# Antibody Fv variants against ribosome-recycling factor

Target, ribosome-recycling factor from Pseudomonadota (possibly a single domain): MISMPALTEETRKGFTKQARDAAEDARVAVRNIRRDALSQLKDLVKEKEISEDEERRAADDVQKLTDKFVAEIEVSVKQKEADLMAV

Starting Fv: VH: QVELVQSGAEVKKPGESLKISCKGSGYKYILDIIGWVRQAPGKGLEWMGEISLLLLTAEYSPSFQGQVTISADKSISTAYLQWSSLKASDTAMYYCARGYFFGSALRYWGQGTLVTVSS VL: DIALTQPASVSGSPGQSITISCTGTSSDVDLIDYASWYQQHPGKAPKLMIYEVNNRPSGVSNRFSGSKSGNTASLTISGLQAEDEADYYCSSWSSSVNLAVFGGGTKLTVL

Predicted starting complex, target first:
């Protein structure tokens, strides 16, 4: 007979912290991607691939996309925390 | 300088699988999308779908959803278009093209891959 | 449904100006705002000529211009030359359904 160890409150608190730490790492990664994307837009203007007006509009789109990812990270973290506490 | 080089022409029979490739040089922009466009002999251009190199997620035209798979391997700067079971109606020229996620324009085009499916 | 309608053919003489139309479905008023135009010579890959209605990529002759009115985008070629003889496709993106579409194409003949 195989027995599965039950989650204790201390183990659940440990996994909750891991989920929050992973979410913060993900938010940092999204911020780094935003910085890199904005830098690449400047490069495209220097190469005359896009105009400065196109850069401005694209930067707004980058911001909207990264805001969406941050929101998705928060939803994922909240779902994971809820799953861990539903015993 | 962006270049898109596609794999060579293919002659296949109905029911066979196929995976064609589109290798880009200079995929240093995380803003890129790679689109696939079909052109049947003597016909117009059809947008099949695209893949974001940042997200590695594909979007498909309803006409091609479930008919093909679009994928990419970022580590070798290559996008793929594949069929699990070819039909004679898949005979066409297939282009890959590069655009940006913030625009609809396909700015740089590969040379095309001719796929011929006949018994 | 999103669709772009082009005339099947147009023709003109060297030196003239011609216009190719691209009309979107009336239910998507934003469709034409993303219009692009591609030139395709026989046996060649398409080449982007105009994007977002009226922007010209680097290296495209200023004889090519784009405009819109209502739900119709237009490509105008001034000073028509024999090398302009090709197929021309409009394309656009619908933000409401996240799909791209091409028009049926227009064969330009230079007489």
């Amino acid at each position: 007979m195989i027995s599965m160890p039950a989650l204790t409150e201390e183990t659940r608190k440990g996994f909750t912290k891991q989920a929050r730490d992973a979410a913060e790492d993900a938010r940092v990664a999204v911020r780094n991607i935003r910085r890199d994307a904005l830098s690449q837009l400047k490069d495209l203007v220097k190469e005359k691939e896009i105009s400065e007006d196109e850069e401005r509009r694209a930067a707004d789109d980058v911001q909207k996309l990264t805001d969406k990812f941050v929101a998705e990270i928060e939803v994922s973290v909240k779902q994971k925390e809820a799953d861990l506490m539903a015993v | 300088q962006v270049e898109l080089v596609q794999s060579g022409a293919e002659v296949k029979k109905p029911g066979e699988s196929l995976k064609i490739s589109c290798k880009g040089s200079g995929y240093k922009y995380i803003l890129d999308i790679i689109g696939w466009v079909r052109q049947a002999p003597g016909k117009g251009l059809e947008w099949m779908g695209e893949i974001s190199l940042l997200l590695l997620t594909a979007e498909y035209s309803p006409s091609f959803q479930g008919q093909v798979t679009i994928s990419a391997d970022k580590s070798i700067s290559t996008a793929y278009l594949q069929w699990s079971s070819l039909k004679a109606s898949d005979t066409a020229m297939y282009y890959c093209a590069r655009g940006y996620f913030f625009g609809s324009a396909l700015r740089y085009w590969g040379q095309g891959t001719l796929v011929t499916v006949s018994s | 449904d999103i669709a772009l309608t082009q005339p099947a053919s147009v023709s003109g003489s060297p030196g003239q100006s011609i216009t190719i139309s691209c009309t979107g479905t009336s239910s998507d008023v934003d469709l034409i705002d993303y219009a692009s135009w591609y030139q395709q010579h026989p046996g060649k890959a398409p080449k982007l000529m105009i994007y977002e209605v009226n922007n010209r990529p680097s290296g495209v002759s200023n004889r090519f211009s784009g405009s819109k009115s209502g739900n119709t985008a237009s490509l105008t070629i001034s000073g028509l030359q024999a090398e302009d003889e090709a197929d021309y496709y409009c394309s656009s993106w619908s933000s409401s359904v996240n799909l791209a579409v091409f028009g049926g194409g227009t064969k330009l003949t230079v007489l």

The site was largely helical. It included hydrophobic target residues such as I33, A37, L41, L44, V62 and F69, the polar Q40, and the charged D36, E54, R57 and D61. A loop contributed E49, I50 and S51.

In the starting Fv, heavy Y29, I30 and L31 of CDR-H1 lay along the target helix from D36 to L44, and heavy L55 of CDR-H2 rested on target F69. CDR-H3 supplied aromatic packing and polar contacts, while light Y51 and E52 met target E54 and R57, respectively.

Numbering is sequential along each chain and follows no antibody scheme. All structures and outcomes here were predicted computationally, and none was checked by experiment. Each mutant was built on, and compared with, the best design so far, called the template.

## Heavy F102W+Y108W

Heavy F102W+Y108W was predicted to weaken binding. In the template's CDR-H3, heavy F102 packed against target L41 and A58, and heavy Y108 lay against target E49 and hydrogen-bonded to it. The mutant could not be placed reliably, so its contacts were unknown. Tryptophan's bulk or the lost hydroxyl may have been responsible, but the two edits could not be separated.

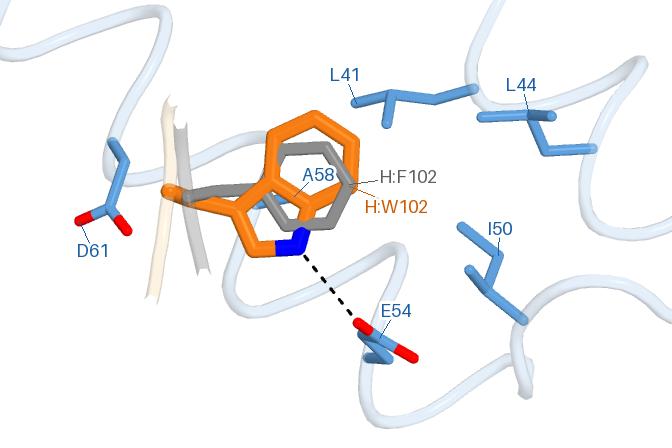
Heavy F102W, with the old side chain in gray, the new one in orange, and target residues including L41, A58 and D61 in blue. Throughout, dashed lines are the polar contacts of just the one model drawn; some don't hold up in repeat predictions, and the text doesn't count them.

## Heavy R107K

Predicted binding weakened with heavy R107K. This CDR-H3 arginine had formed salt bridges with target E49 and E54 and a hydrogen bond to the E49 backbone. No dependable pose emerged for the mutant. Because lysine kept the positive charge, the result suggested that arginine's reach or its branched hydrogen-bonding group also mattered.

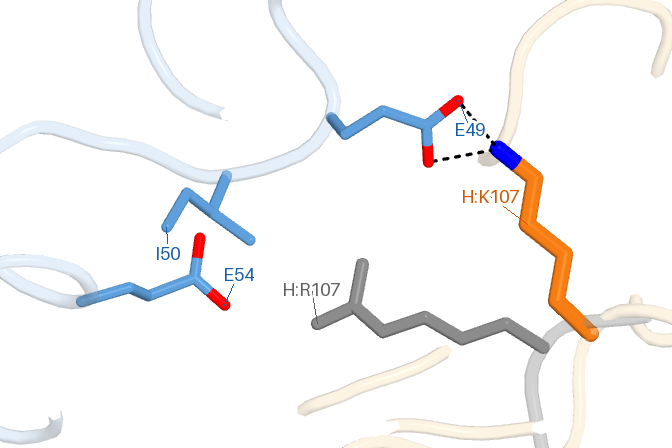
Heavy R107K beside target E49, I50 and E54.

## Heavy Y100R+Y108H

The CDR-H3 pair heavy Y100R+Y108H was expected to weaken binding. Both tyrosines had packed against and hydrogen-bonded to target E49, and heavy Y100 also touched target L44. The new arrangement was too uncertain to read. An arginine might seem well suited to a nearby glutamate, but any attraction perhaps failed to make up for losing the tyrosines.

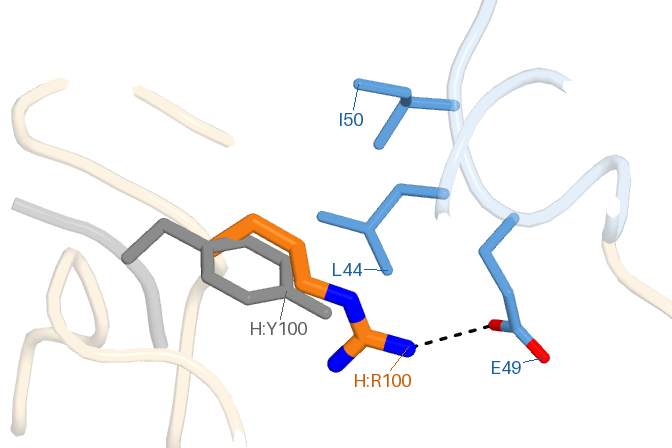
Heavy Y100R with target L44, E49 and I50.

## Heavy I30K

Heavy I30K, in CDR-H1, weakened modelled binding. The isoleucine had rested on target D36 and A37 while its backbone hydrogen-bonded to target Q40. Lysine could in principle pair with that aspartate, but there was no trustworthy pose to show it. A compact nonpolar side chain probably suited this helix surface better.

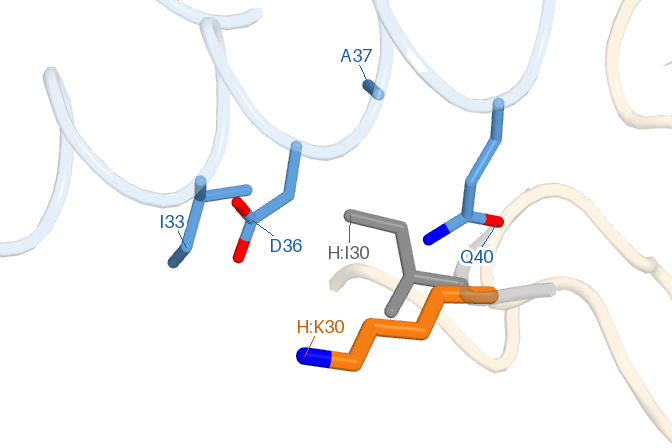
Heavy I30K near target I33, D36, A37 and Q40.

## Light Y34R

Light Y34R was predicted to strengthen binding. The CDR-L1 tyrosine had made no consistent contact with the target, whereas the arginine grazed target D61. A positive charge near this acidic surface plausibly helped, although so light a contact was only a partial explanation. The mutant became the template.

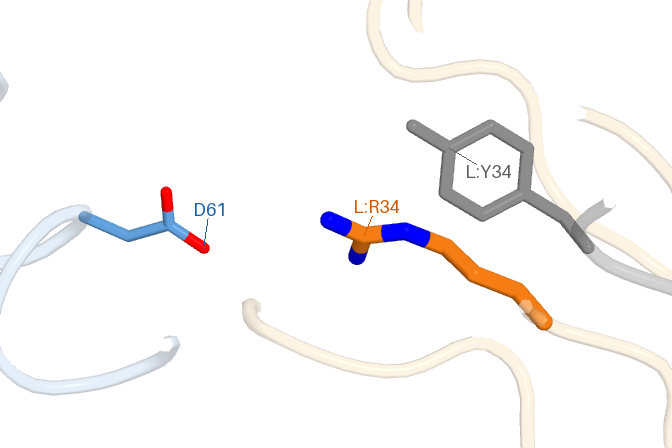
Light Y34R and target D61.

## Heavy L54A+R107Y

With heavy L54A+R107Y, predicted binding weakened sharply. Heavy L54 in CDR-H2 had packed against target I33, and heavy R107 had made salt bridges to target E49 and E54. The mutant's placement was uncertain. Alanine removed hydrophobic surface and tyrosine removed a complementary charge, so either edit, or both, could have caused the drop.

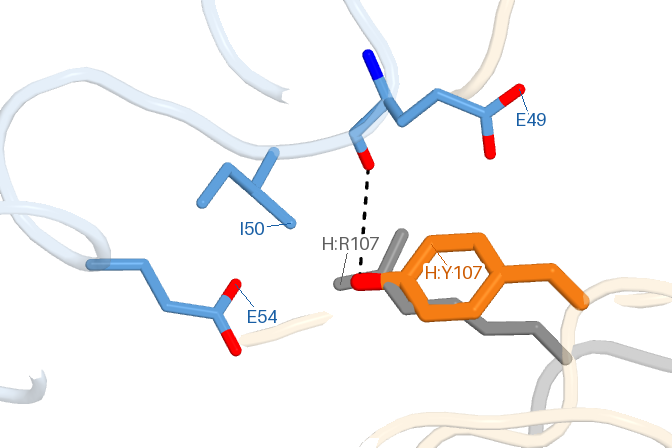
Heavy R107Y with target E49, I50 and E54.

## Light Y51K

The framework edit light Y51K strengthened computed binding. In the template, the tyrosine only packed against target E54. Lysine kept that contact, added a salt bridge to the same residue, and hydrogen-bonded to the backbone of target E49. Its chain and charged tip seemed to serve both packing and charge pairing.

Contacts also shifted elsewhere. Heavy L31 exchanged target Q40 for V62, heavy L55 gained target L65, heavy Y100 gained target I50, and heavy F101 lost target D61 and V62. The benefit may therefore have extended beyond the lysine itself. The edit joined light Y34R in the template.

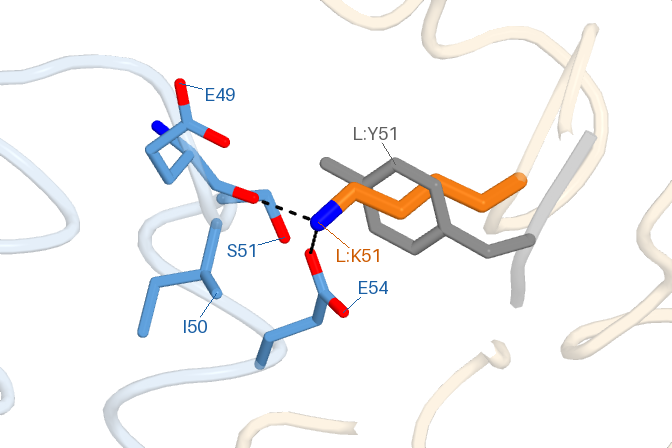
Light Y51K among target E49, I50, S51 and E54.

## Heavy F102K+A105P

Heavy F102K+A105P was expected to strengthen binding. Neither CDR-H3 residue had a persistent target contact in this template, heavy F102 having lost its initial packing. The new lysine brushed target D61, and the proline just reached target E54. Charge attraction and a stiffer loop were both possible explanations, though these faint contacts established neither. Both edits were carried forward.

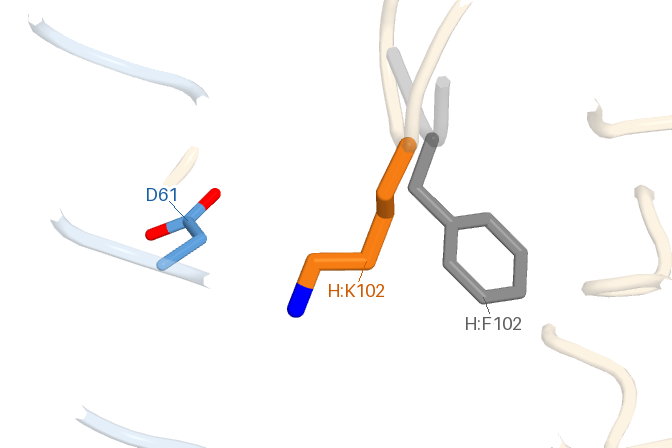
Heavy F102K next to target D61.

## Heavy I30S

Heavy I30S was predicted to weaken binding greatly. The isoleucine had packed against target D36, A37 and Q40. Serine lost that packing and retained only the backbone hydrogen bond to Q40, while heavy L31 gained a backbone hydrogen bond to the same target residue. Backbone bonding apparently could not replace the side chain's nonpolar contact.

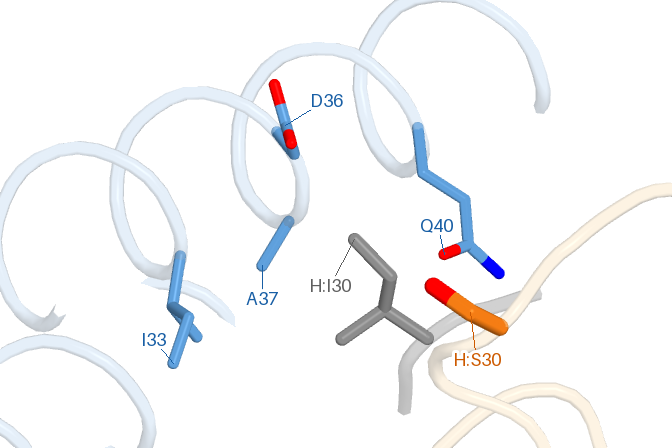
Heavy I30S alongside target I33, D36, A37 and Q40.

## Heavy Y29K

Heavy Y29K left predicted binding about the same. The CDR-H1 tyrosine had contacted target Q40 and L44, and lysine kept only Q40. The aromatic contact with L44 therefore seemed dispensable, perhaps because heavy Y100 also covered that target residue. The template kept its tyrosine.

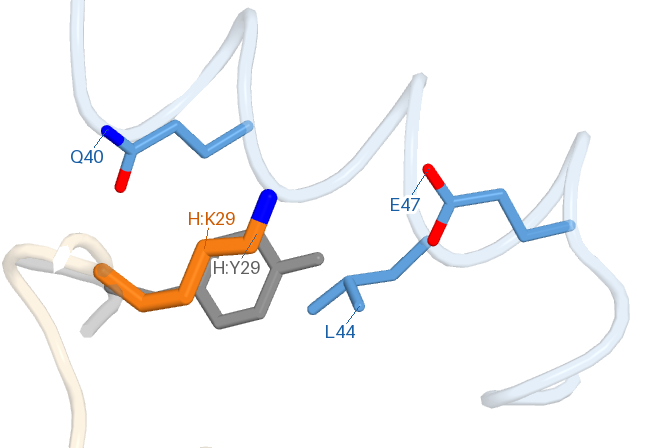
Heavy Y29K with target Q40, L44 and E47.

## Light K51R

Modelled binding was essentially unchanged by light K51R. Arginine preserved the salt bridge to target E54 and the hydrogen bond to the target E49 backbone. It added a bond to the backbone of target K48 and packed against E49 and I50 instead of E54. The extra contacts brought no clear gain, suggesting that the interactions common to both basic residues were what counted. Lysine stayed.

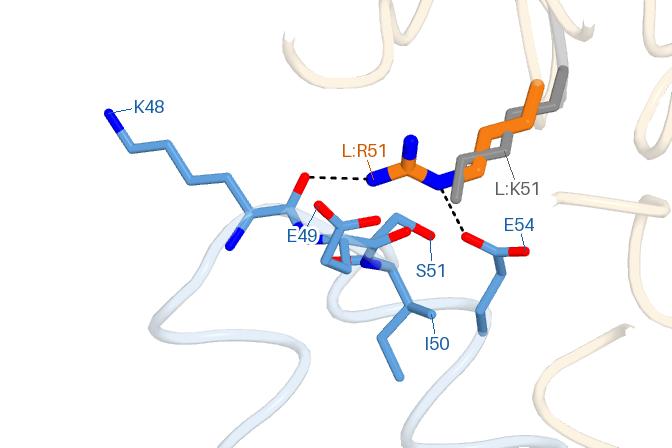
Light K51R near target K48, E49, I50, S51 and E54.

## Heavy P105G

Heavy P105G weakened predicted binding. The proline's glancing contact with target E54 disappeared, heavy Y100 lost target I50, and heavy F101 moved from target E54 to L41. These shifts were consistent with proline holding CDR-H3 in a useful shape that flexible glycine did not maintain. The comparison favored proline over glycine, but did not show how much it had added over the original alanine.

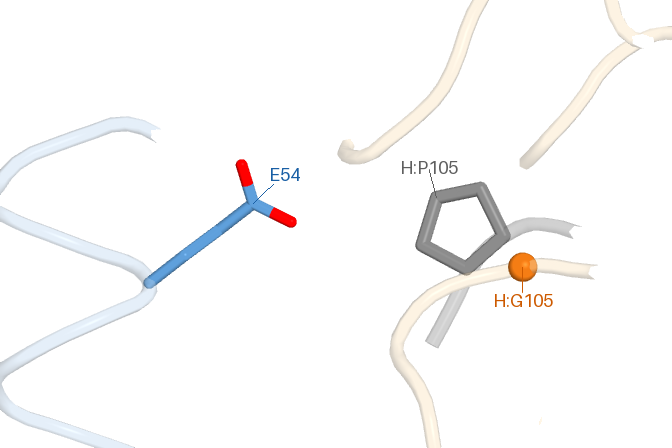
Heavy P105G and target E54.

## Light L99I

Light L99I made no appreciable difference to computed binding. Neither leucine nor isoleucine at this CDR-L3 position held a lasting contact with the target, which fitted a neutral result for a conservative exchange. The edit was not kept.

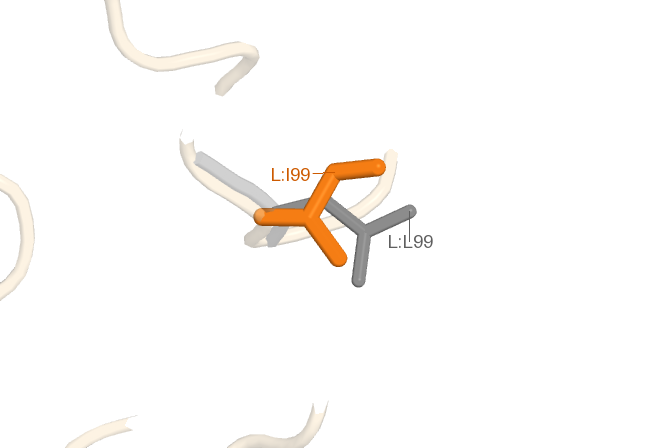
Light L99I, with no target residue close enough to be drawn.

## Heavy I30F

Binding was predicted to weaken substantially with heavy I30F. Phenylalanine still lay against target D36 and A37 and kept the backbone hydrogen bond to target Q40, but no longer packed against that glutamine. This modest change did not fully explain so large a loss. The flat ring may have fitted the helix less well than the branched isoleucine.

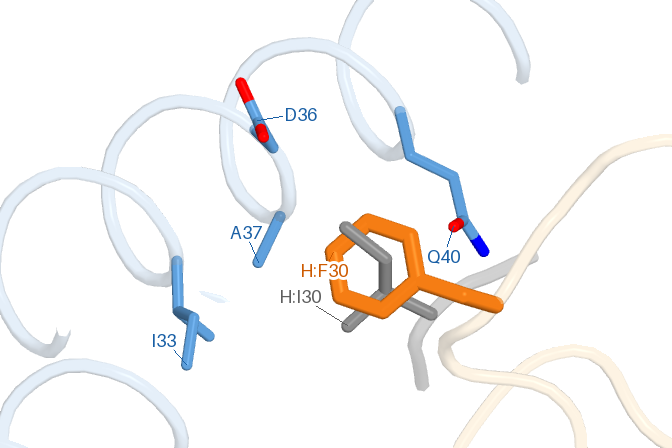
Heavy I30F beside target I33, D36, A37 and Q40.

## Heavy L31I

Heavy L31I was expected to weaken binding. Both side chains contacted target A37 and L41, but leucine reached target V62, whereas isoleucine touched Q40. Moving the branch closer to the backbone seemed to trade a useful hydrophobic contact for a less suitable polar neighbor.

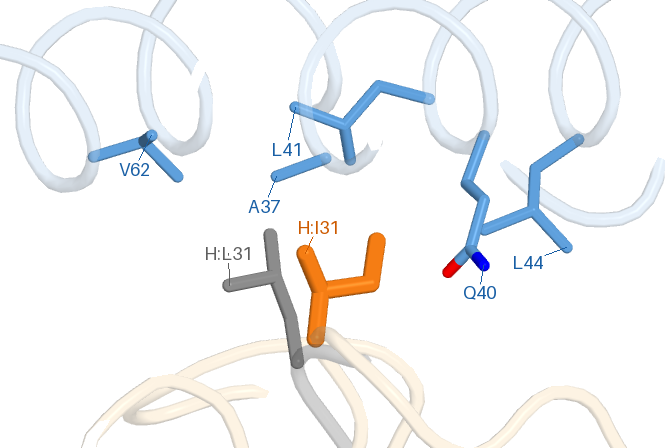
Heavy L31I among target A37, Q40, L41, L44 and V62.

## Heavy I30Y+L55K

Heavy I30Y+L55K greatly weakened modelled binding. Tyrosine kept the contact with target D36 and the backbone hydrogen bond to target Q40, but lost packing against A37 and Q40. Lysine at heavy 55 retained target L65 and lost F69. The other edits at heavy 30 made the tyrosine a likely contributor, though a charge beside hydrophobic target residues may also have been costly.

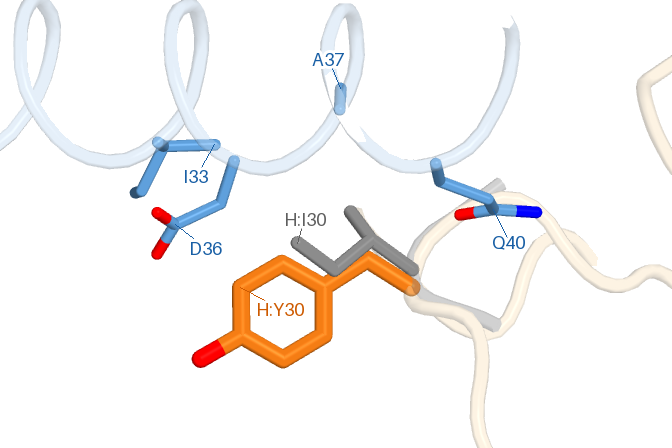
Heavy I30Y with target I33, D36, A37 and Q40.

## Heavy F102K+A105P with light Y34R+Y51K

The best design of the series combined heavy F102K+A105P with light Y34R+Y51K. It was predicted to bind far more strongly than the starting Fv, and its interface was modelled with moderate confidence.

Final Fv: VH: QVELVQSGAEVKKPGESLKISCKGSGYKYILDIIGWVRQAPGKGLEWMGEISLLLLTAEYSPSFQGQVTISADKSISTAYLQWSSLKASDTAMYYCARGYFKGSPLRYWGQGTLVTVSS VL: DIALTQPASVSGSPGQSITISCTGTSSDVDLIDRASWYQQHPGKAPKLMIKEVNNRPSGVSNRFSGSKSGNTASLTISGLQAEDEADYYCSSWSSSVNLAVFGGGTKLTVL

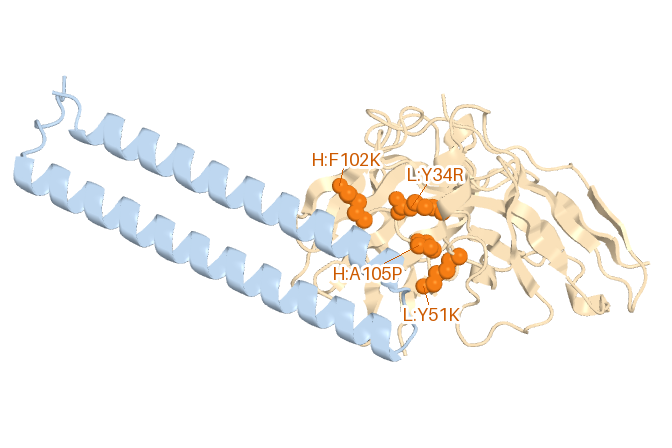
The whole final complex, with the target in pale blue, the binder in pale orange, and side chains that differ from the start as orange spheres.

## What the predictions favored for this target

Along the hydrophobic helix surfaces, the predictions favored aliphatic side chains of the right shape. Isoleucine at heavy 30, against target D36, A37 and Q40, outperformed lysine, serine and phenylalanine. Leucine at heavy 31 spanned target A37, L41 and V62, and even isoleucine fell short there. Heavy L54 covered target I33 and heavy L55 covered target L65 and F69, although neither was edited alone. Heavy 29 tolerated lysine.

Around target E49 and E54, the predictions favored positive charge and hydrogen-bond donors: arginine at heavy 107 and either lysine or arginine at light 51. They also supported keeping heavy Y100 and Y108, on the evidence of paired edits only. Proline was preferred to glycine at heavy 105, and lysine at heavy 102 was favorable in combination with that proline. Arginine beat tyrosine at light 34, although it ended up against the like-charged target R57, so simple charge pairing did not fully account for it.

The changes to avoid, by these predictions, were small polar, charged or aromatic residues at heavy 30, altered branching at heavy 31, glycine at heavy 105, and replacement of the CDR-H3 residues gripping target E49. Added positive charge appeared most useful near acidic target residues at positions where little existing packing had to be given up.